# Minibinder design against tRNA pseudouridine synthase Pus10

The target was tRNA pseudouridine synthase Pus10 from Thermoplasmata.

Target sequence (possibly a single domain): MRDHFPDKQLCKDCYSRLIGYGGYGVKRALKAEDCWICQGLSQEISKFVDLAIEAVEQYQFETFGVGTKVDEEILEREEKVRHDLGVDGRDIKTWINRRIGRELEKRSGKKFVFSDYDINIIVDTRFDHVTLQVQPVYVYGRYIKLVRGIPQTKWPCRICRGVGCRRCGYTGKQYMESVEEIISRVIVERFEGDDESFHGCGREDIDARMLGTGRPFVVEIKNPRKRKVDLKALEEEINKYANRKVMVKGLRYSDKGEVVRIKNESYTKVYYAKIVCEKNIQEKRLKEALSFLEGKIIKQQTPTRVSHRRADKVREKKIYECKLIWVKKKEALIKIRAESGTYIKELVSGDEGRTKPSLSEILGLGCEVKELDVISVEGD

Starting binder sequence: GDRDREKDREDRIELRMIEASIEYQIEEVIELLKSGDWEEAETAIVILIVLIEQYLSVKRRLERRR

Folding the sequences together gives this model.
């Protein structure tokens, strides 16, 4: 039993971490490269730290994690020693991670952590290569959209699907710009990121304005080189670039949890809709129809205009308030307060019977939305 | 409490957004009047009034919490 490994040697570090003071017939190697397990790897920590410092040179961060990839032969030999000697010391990957982490912390002044790091530094000890897993930065704000005719998010071209073709004028897009692009271009540039994801708390129709309280959003910046910038200066720069098409306020740092929150929360929305009808509107009949809708749960099948973007199903939506503001000949302005996800255009038009009840149905008069403004995306 | 402070902060952001909406809507009204688009200006004025009422509503909510 004591001579189980008489011809094998372990370096000081592998002996210490794996065996401790057990002393089971295993010799200590005089040279680390003669170590049966690590074959000198335990003495290369300073080299790996140098590689890590070079890899993070372009990145701003405060916290980091460390991971390693180790030759399978080394791992197999370590497991054999564990098995044959019945020892249960720290594994070589964990030992190397901690040595790199502590030394890098000392040399950089950044904090080594095991979770919730800004950057995870992965050292491949087989090829002396470093890869980085950089946590995204999240920025929350509210926006208003002052123009009609731009979508909230980018729409890829239907023909080339983003590549660029003659049909789209080689932009790869159905629309020249979007709220996402206006807001995120400046953000991505200032954080020196590779890309972004835009997450809105709902969306307004392309031809609708978003006014009043504004709409909450979060921008996720991918692979950012910077993690902190002057958000007030950023806000001003975005608003200057947006040139009165869009405006943002309330920029602050956020997180992935807030993305989940704004996507899943149900909000009450307030709309002002200018409608046009086929014939002159009788004010008394319109008031009665709006009063009938107030408090109703309507059933809306997915509108055909969005059917390739949304599943085709019937949704039940509560109408909280419907008020007449004015009537003039064939036109009227109405206030609608409704549950999030309500399709106001189809509430008015009926969508060929796909929305029930509808304003047009109750009036017995074909009506449609001419202009739509969203005033509130916020509920108590 | 801390929840009240967060709600106050959010309400203040909402007030600033509504103020911005009001400022832009005033400019819209002015442009429509200058171009002689009287009916469009009337609708724009109604929307401006709505935004002002919204501002006052949020402000009252903030004041009630204090």
């Amino acid at each position: 039993m004591r001579d189980h490994f008489p011809d094998k040697q372990l370096c000081k570090d592998c002996y210490s971490r794996l065996i401790g003071y057990g002393g089971y017939g295993v010799k200590r190697a005089l040279k680390a490269e003669d170590c049966w397990i690590c074959q000198g790897l335990s003495q290369e920590i300073s080299k790996f730290v140098d590689l890590a410092i070079e890899a993070v040179e372009q990145y701003q961060f405060e916290t980091f994690g460390v991971g390693t990839k180790v030759d399978e032969e080394i791992l197999e030999r370590e497991e054999k020693v564990r098995h044959d000697l019945g020892v249960d010391g720290r594994d070589i990957k964990t030992w190397i991670n901690r040595r790199i982490g502590r030394e890098l912390e000392k040399r950089s002044g950044k904090k080594f952590v095991f979770s919730d790091y800004d950057i995870n530094i992965i050292v491949d000890t087989r090829f002396d290569h470093v890869t980085l897993q950089v946590q995204p930065v999240y920025v929350y704000g509210r926006y208003i959209k002052l123009v009609r005719g731009i979508p909230q998010t980018k729409w890829p071209c239907r023909i080339c699907r983003g590549v660029g073709c003659r049909r789209c004028g080689y932009t790869g897009k159905q629309y020249m710009e979007s709220v996402e692009e206006i807001i995120s271009r400046v953000i991505v540039e200032r954080f020196e990121g590779d890309d972004e994801s835009f997450h809105g708390c709902g969306r307004e129709d392309i031809d609708a304005r978003m006014l009043g309280t504004g709409r909450p959003f979060v921008v996720e910046i991918k692979n950012p080189r910077k993690r902190k910038v002057d958000l007030k200066a950023l806000e001003e720069e975005i608003n200057k670039y947006a040139n009165r098409k869009v405006m943002v306020k309330g920029l602050r740092y956020s997180d992935k949890g807030e993305v989940v929150r704004i996507k899943n929360e149900s909000y009450t929305k307030v709309y002002y809709a200018k409608i046009v009808c086929e014939k002159n509107i009788q004010e008394k009949r319109l008031k009665e129809a709006l009063s009938f809708l107030e408090g109703k749960i309507i059933k809306q099948q997915t509108p055909t205009r969005v059917s390739h973007r949304r599943a085709d199903k019937v949704r039940e939506k509560k109408i909280y308030e419907c008020k007449l503001i004015w009537v003039k000949k064939k036109e009227a302005l109405i206030k609608i307060r409704a549950e999030s996800g309500t399709y106001i255009k189809e509430l008015v038009s009926g969508d060929e019977g796909r929305t029930k009840p509808s304003l047009s149905e109750i009036l017995g008069l074909g009506c449609e939305v001419k202009e739509l403004d969203v005033i509130s995306v916020e509920g108590d | 409490g801390d929840r009240d402070r967060e709600k106050d902060r959010e309400d203040r952001i909402e007030l600033r957004m509504i103020e911005a909406s009001i400022e832009y809507q005033i400019e819209e009204v002015i442009e429509l009047l200058k171009s002689g688009d009287w009916e469009e200006a009337e609708t724009a004025i109604v929307i401006l009034i709505v935004l002002i009422e919204q501002y006052l509503s949020v402000k009252r909510r903030l004041e009630r919490r204090r």

All structures were predicted, and every binding outcome was computed from them rather than measured.

## Candidate 1

The binder swaps R16→F + S21→I + V46→I ranked far lower than the starting design, which remained the baseline. Binder S21 had rested against target L211 and hydrogen-bonded to the G212 backbone, a bond that an isoleucine side chain cannot make. Binder R16 had sat near the like-charged target K232, and V46, on helix 2, had touched target L333. The candidate could not be placed reliably on the target, so the missing hydroxyl was only one possible cause.

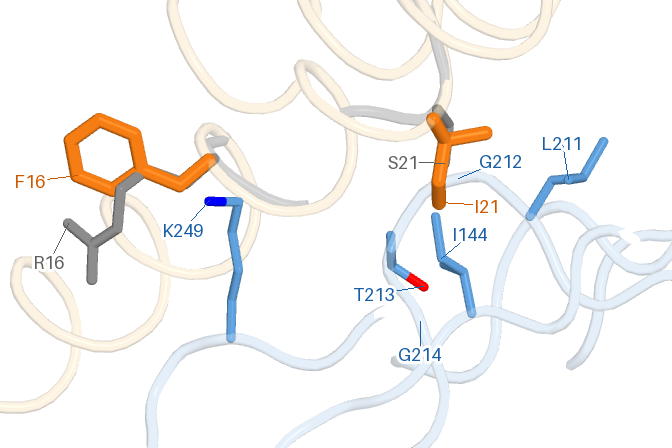
S21→I and R16→F overlaid on the baseline pose near target L211, G212 and K249, with old side chains gray, new ones orange and target residues blue. These views use one predicted model apiece and draw its polar contacts as dashes; the text goes by what most predictions agree on, which may be fewer bonds.

## Candidate 2

With I13→W + Y24→L + Q54→N, predicted binding was greatly reduced. In the baseline, binder I13 lay against target G250, Y24 covered target L146, R244 and M247, and Q54 hydrogen-bonded to the backbone of target I375. Tryptophan may have crowded its site while the two shorter side chains fell short of theirs, but no dependable complex emerged to show this.

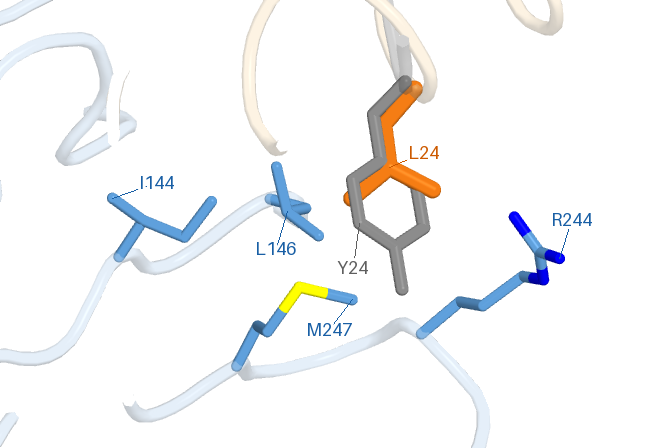
Y24→L beside target I144, L146, R244 and M247.

## Candidate 3

E10→K + Y24→V + Q54→R came out far behind in the prediction. Binder E10 had formed a salt bridge with target R142, which lysine could not keep. The other swaps removed the aromatic ring at 24 and put a longer, charged side chain at 54. The binding geometry was uncertain, although two large losses now involved binder Y24 and Q54, suggesting that at least one mattered.

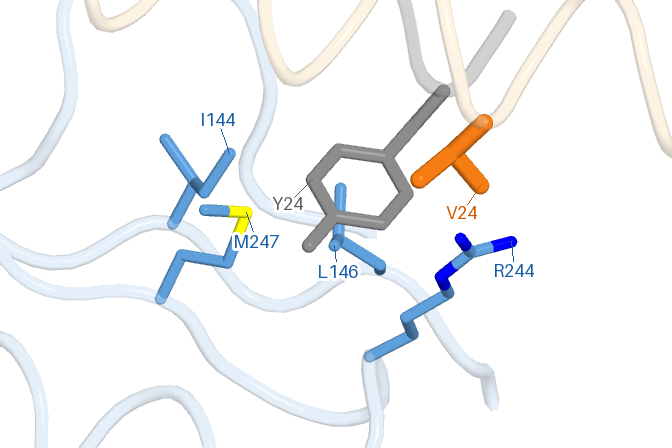
Y24→V with target I144, L146, R244 and M247.

## Candidate 4

The binder carrying M17→L + I18→V + E28→V was predicted to bind more tightly and became the baseline. Its L17 kept methionine's contacts with target R142, I144, T213 and K249, giving up Y143. Binder V18 retained the packing against target G212 and T213 and the backbone hydrogen bond to G212. V28 only grazed target R209, where the glutamate had lacked a steady partner.

Elsewhere, binder I13 gained target K249, and Q54 gained target G212 and T213. Binder S21 lost target L211, and Y24 lost target R244 and M247. More compact side chains at 17 and 18 may have let the helices settle differently, but no swap could be credited individually.

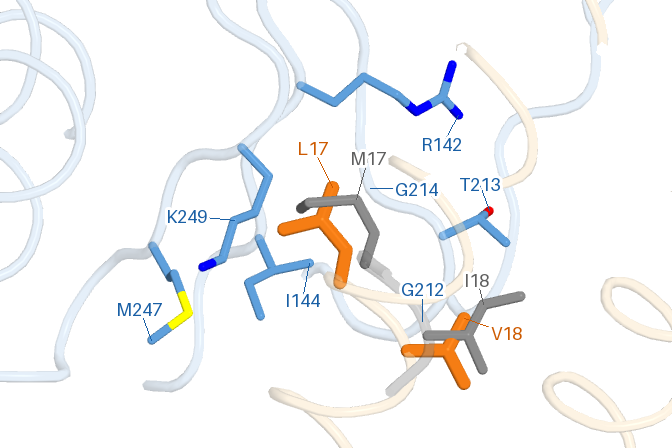
M17→L and I18→V among target R142, I144, G212, T213 and K249.

## Candidate 5

The predicted effect of A20→V + S21→K + E23→N was strongly negative. Binder A20 had contacted target M247, S21 had bonded to the backbone of target G212, and E23 had just brushed target R244. The new contacts could not be established. As in candidate 1, a large loss accompanied a bigger residue at 21, hinting that this target loop suited a small hydrogen-bonding side chain.

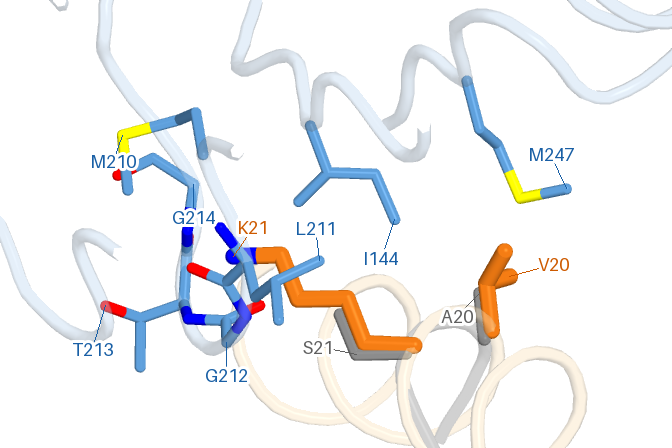
S21→K and A20→V superimposed on the baseline pose, near target L211, G212 and M247.

## Candidate 6

I13→T + A20→Y improved predicted binding, and both swaps joined the baseline. Binder T13 touched the same target residues as isoleucine had: R142, K249 and G250. Where alanine had reached only target M247, binder Y20 also met target I144 and L146 and hydrogen-bonded to R244. A ring with a hydroxyl tip suited this hydrophobic patch and its polar edge, making tyrosine a plausible contributor, though neither swap was tested alone.

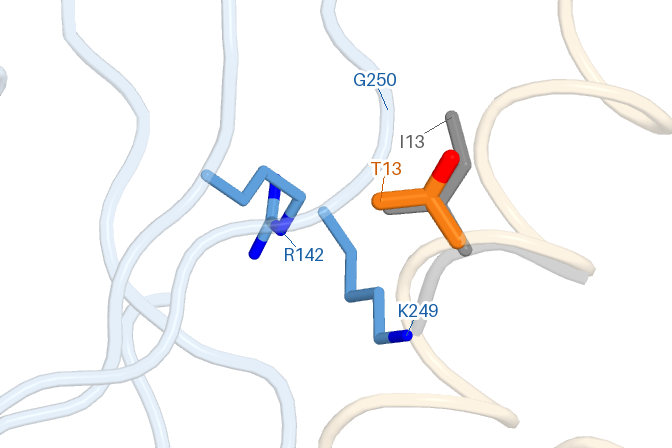
I13→T next to target R142, K249 and G250.

## Candidate 7

E10→K + E27→L + I47→Y was predicted to bind much more weakly. The swaps removed two acidic groups that had formed salt bridges, binder E10 with target R142 and binder E27 with target R244. They also enlarged binder position 47, where isoleucine had leaned on target Y272. Lost charge pairing and crowding were both possible causes, and there was no trustworthy model to separate them.

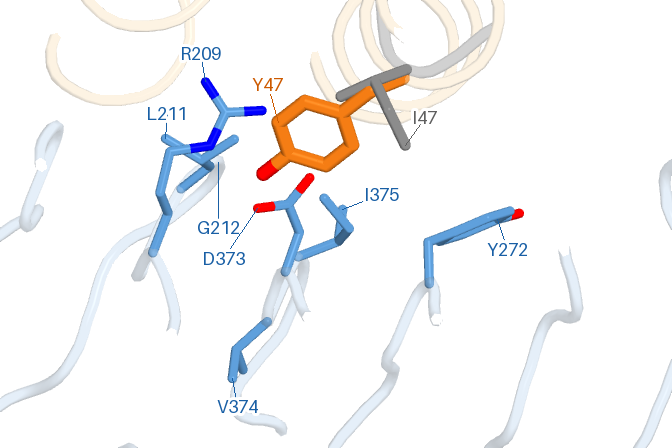
I47→Y laid onto the baseline pose, with target R209, L211, Y272 and I375.

## Candidate 8

After E10→R + E39→N, predicted binding was essentially unchanged, and the baseline stayed. Binder E10 had paired with target R142 and both touched and hydrogen-bonded to Y140. Arginine instead lay against target D380 and bonded to its backbone, perhaps offsetting the loss. Binder position 39 went from no steady contact to a glancing one with target K328. A positive charge at 10 therefore seemed insufficient to explain candidates 3 and 7.

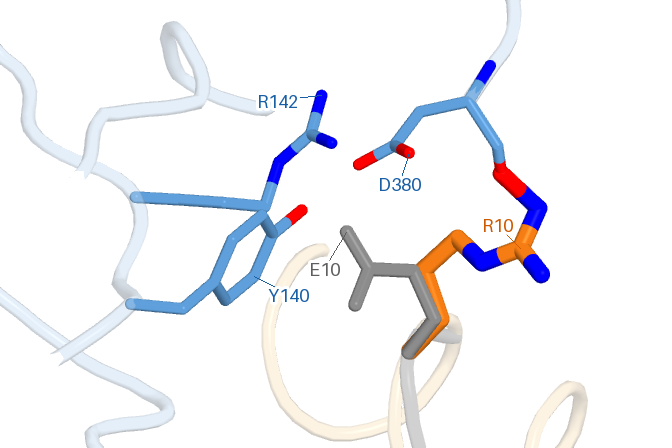
E10→R with target Y140, R142 and D380.

## Candidate 9

L17→H + Y20→H + E42→D ranked far below the baseline. Binder L17 and Y20 had both covered target I144 and M247, and E42 had formed a salt bridge with target K328. The more polar histidines probably suited that nonpolar surface poorly, and aspartate had less reach than glutamate. Both explanations remained inferences, since the prediction settled on no reliable arrangement.

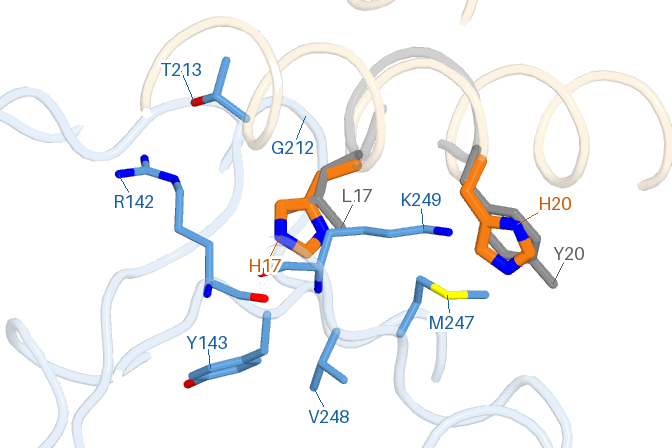
L17→H and Y20→H overlaid on the baseline pose, near target R142, T213, M247 and K249.

## Candidate 10

E10→R + R16→D came out about level in the prediction and was not kept. Binder R10 again left target Y140 and R142 for D380, this time without the hydrogen bond. Binder D16 rested against target K249, as arginine had. An acid beside a lysine might have been expected to help, but no salt bridge appeared.

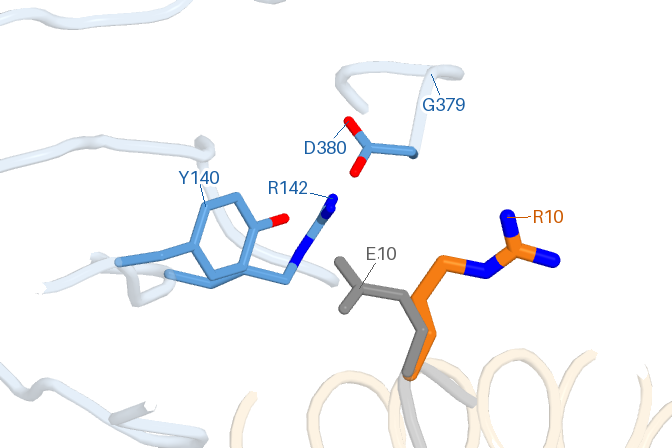
E10→R alongside target Y140, R142, G379 and D380.

## Candidate 11

For E10→W + E27→D, the predicted effect was negative. Binder W10 lay against target Y140 and R142 without glutamate's hydrogen bond or salt bridge, and binder E14 lost its packing against R142. Binder D27 kept the salt bridge to target R244. Arginine at 10 had given up the same bonds at no net cost, so tryptophan's bulk or the shorter acid at 27 may have been responsible.

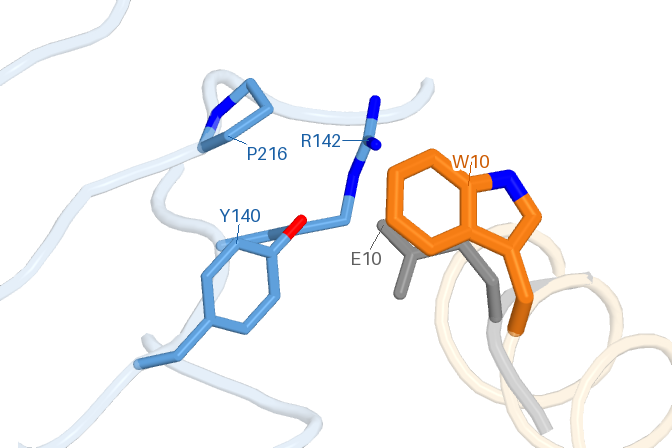
E10→W beside target Y140, R142 and P216.

## Candidate 12

E39→N + E42→R left predicted binding about the same, so the baseline held. Binder position 42 traded its salt bridge with target K328 for contact with target W326. Binder N39 hydrogen-bonded to K328, whereas E39 had made no steady contact. The new interactions may have roughly balanced the lost one.

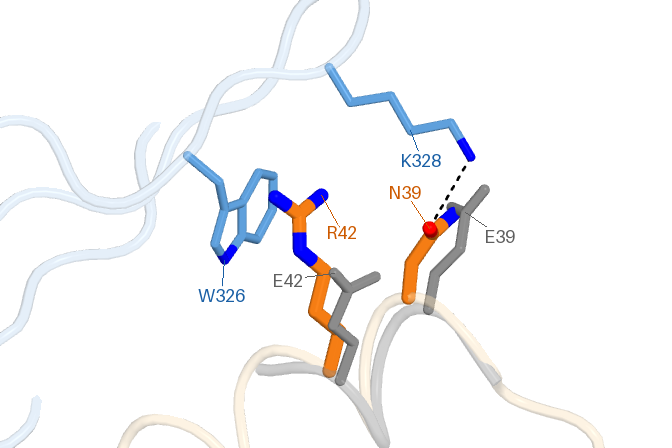
E42→R and E39→N with target W326 and K328.

## Candidate 13

E14→L + D37→E ranked about even with the baseline and was not carried forward. Binder L14 kept glutamate's packing against target R142 and T213 but lost the salt bridge, suggesting that filling this space mattered more than charge. Binder E10 also lost its packing against target Y140, as did T13 against target R142. Position 37, in the binder's loop, had no steady target contact before or after.

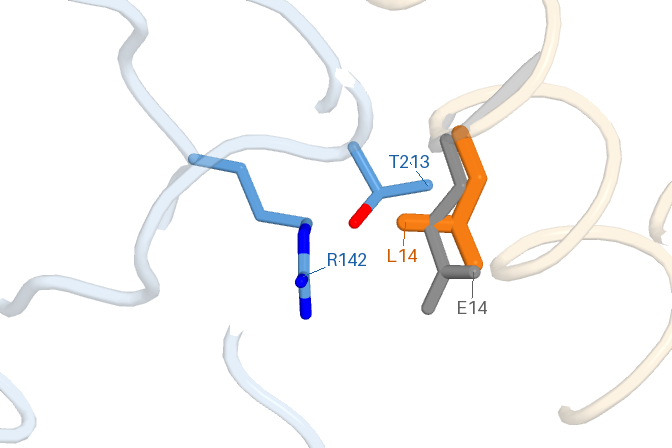
E14→L next to target R142 and T213.

## Final design

Candidate 6 was the best overall and was predicted to bind more tightly than the start. It carried I13→T + M17→L + I18→V + A20→Y + E28→V.

Final binder sequence: GDRDREKDREDRTELRLVEYSIEYQIEVVIELLKSGDWEEAETAIVILIVLIEQYLSVKRRLERRR

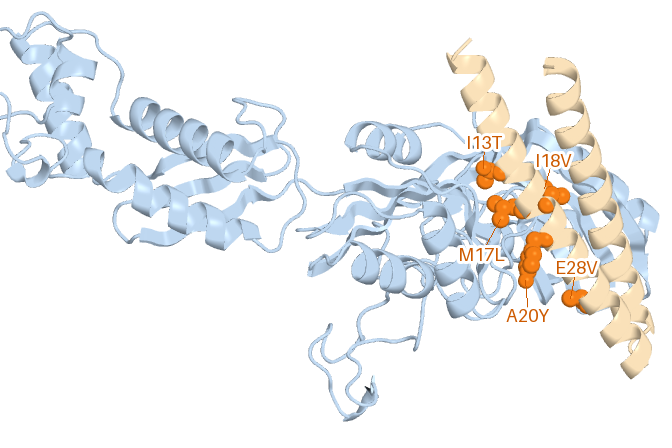
The final complex, with the target pale blue, the binder pale orange and side chains that differ from the start as orange spheres.

## What the target wanted from a binder

The predictions favored a hydrophobic center on binder helix 1: leucine at 17 and tyrosine at 20 over target I144 and M247, Y24 against target L146, and compact V18 and S21 at the target's G212 loop. Around it, binder E10 and E14 paired with target R142, Q25 bonded to target R209, and E27 paired with target R244. On helix 2, binder T43 and the aliphatic V46, I47, V50 and L51 covered target W326, L333, Y272 and I375, while binder Q54 bonded to the I375 backbone.

Binder positions 10, 14, 16, 39 and 42 tolerated some changes of charge. The predictions disfavored combinations that enlarged 21, shrank 24 while replacing Q54, put histidines at 17 and 20, or altered E10 and E27 together. Every candidate combined swaps, so each single-position preference remained an inference.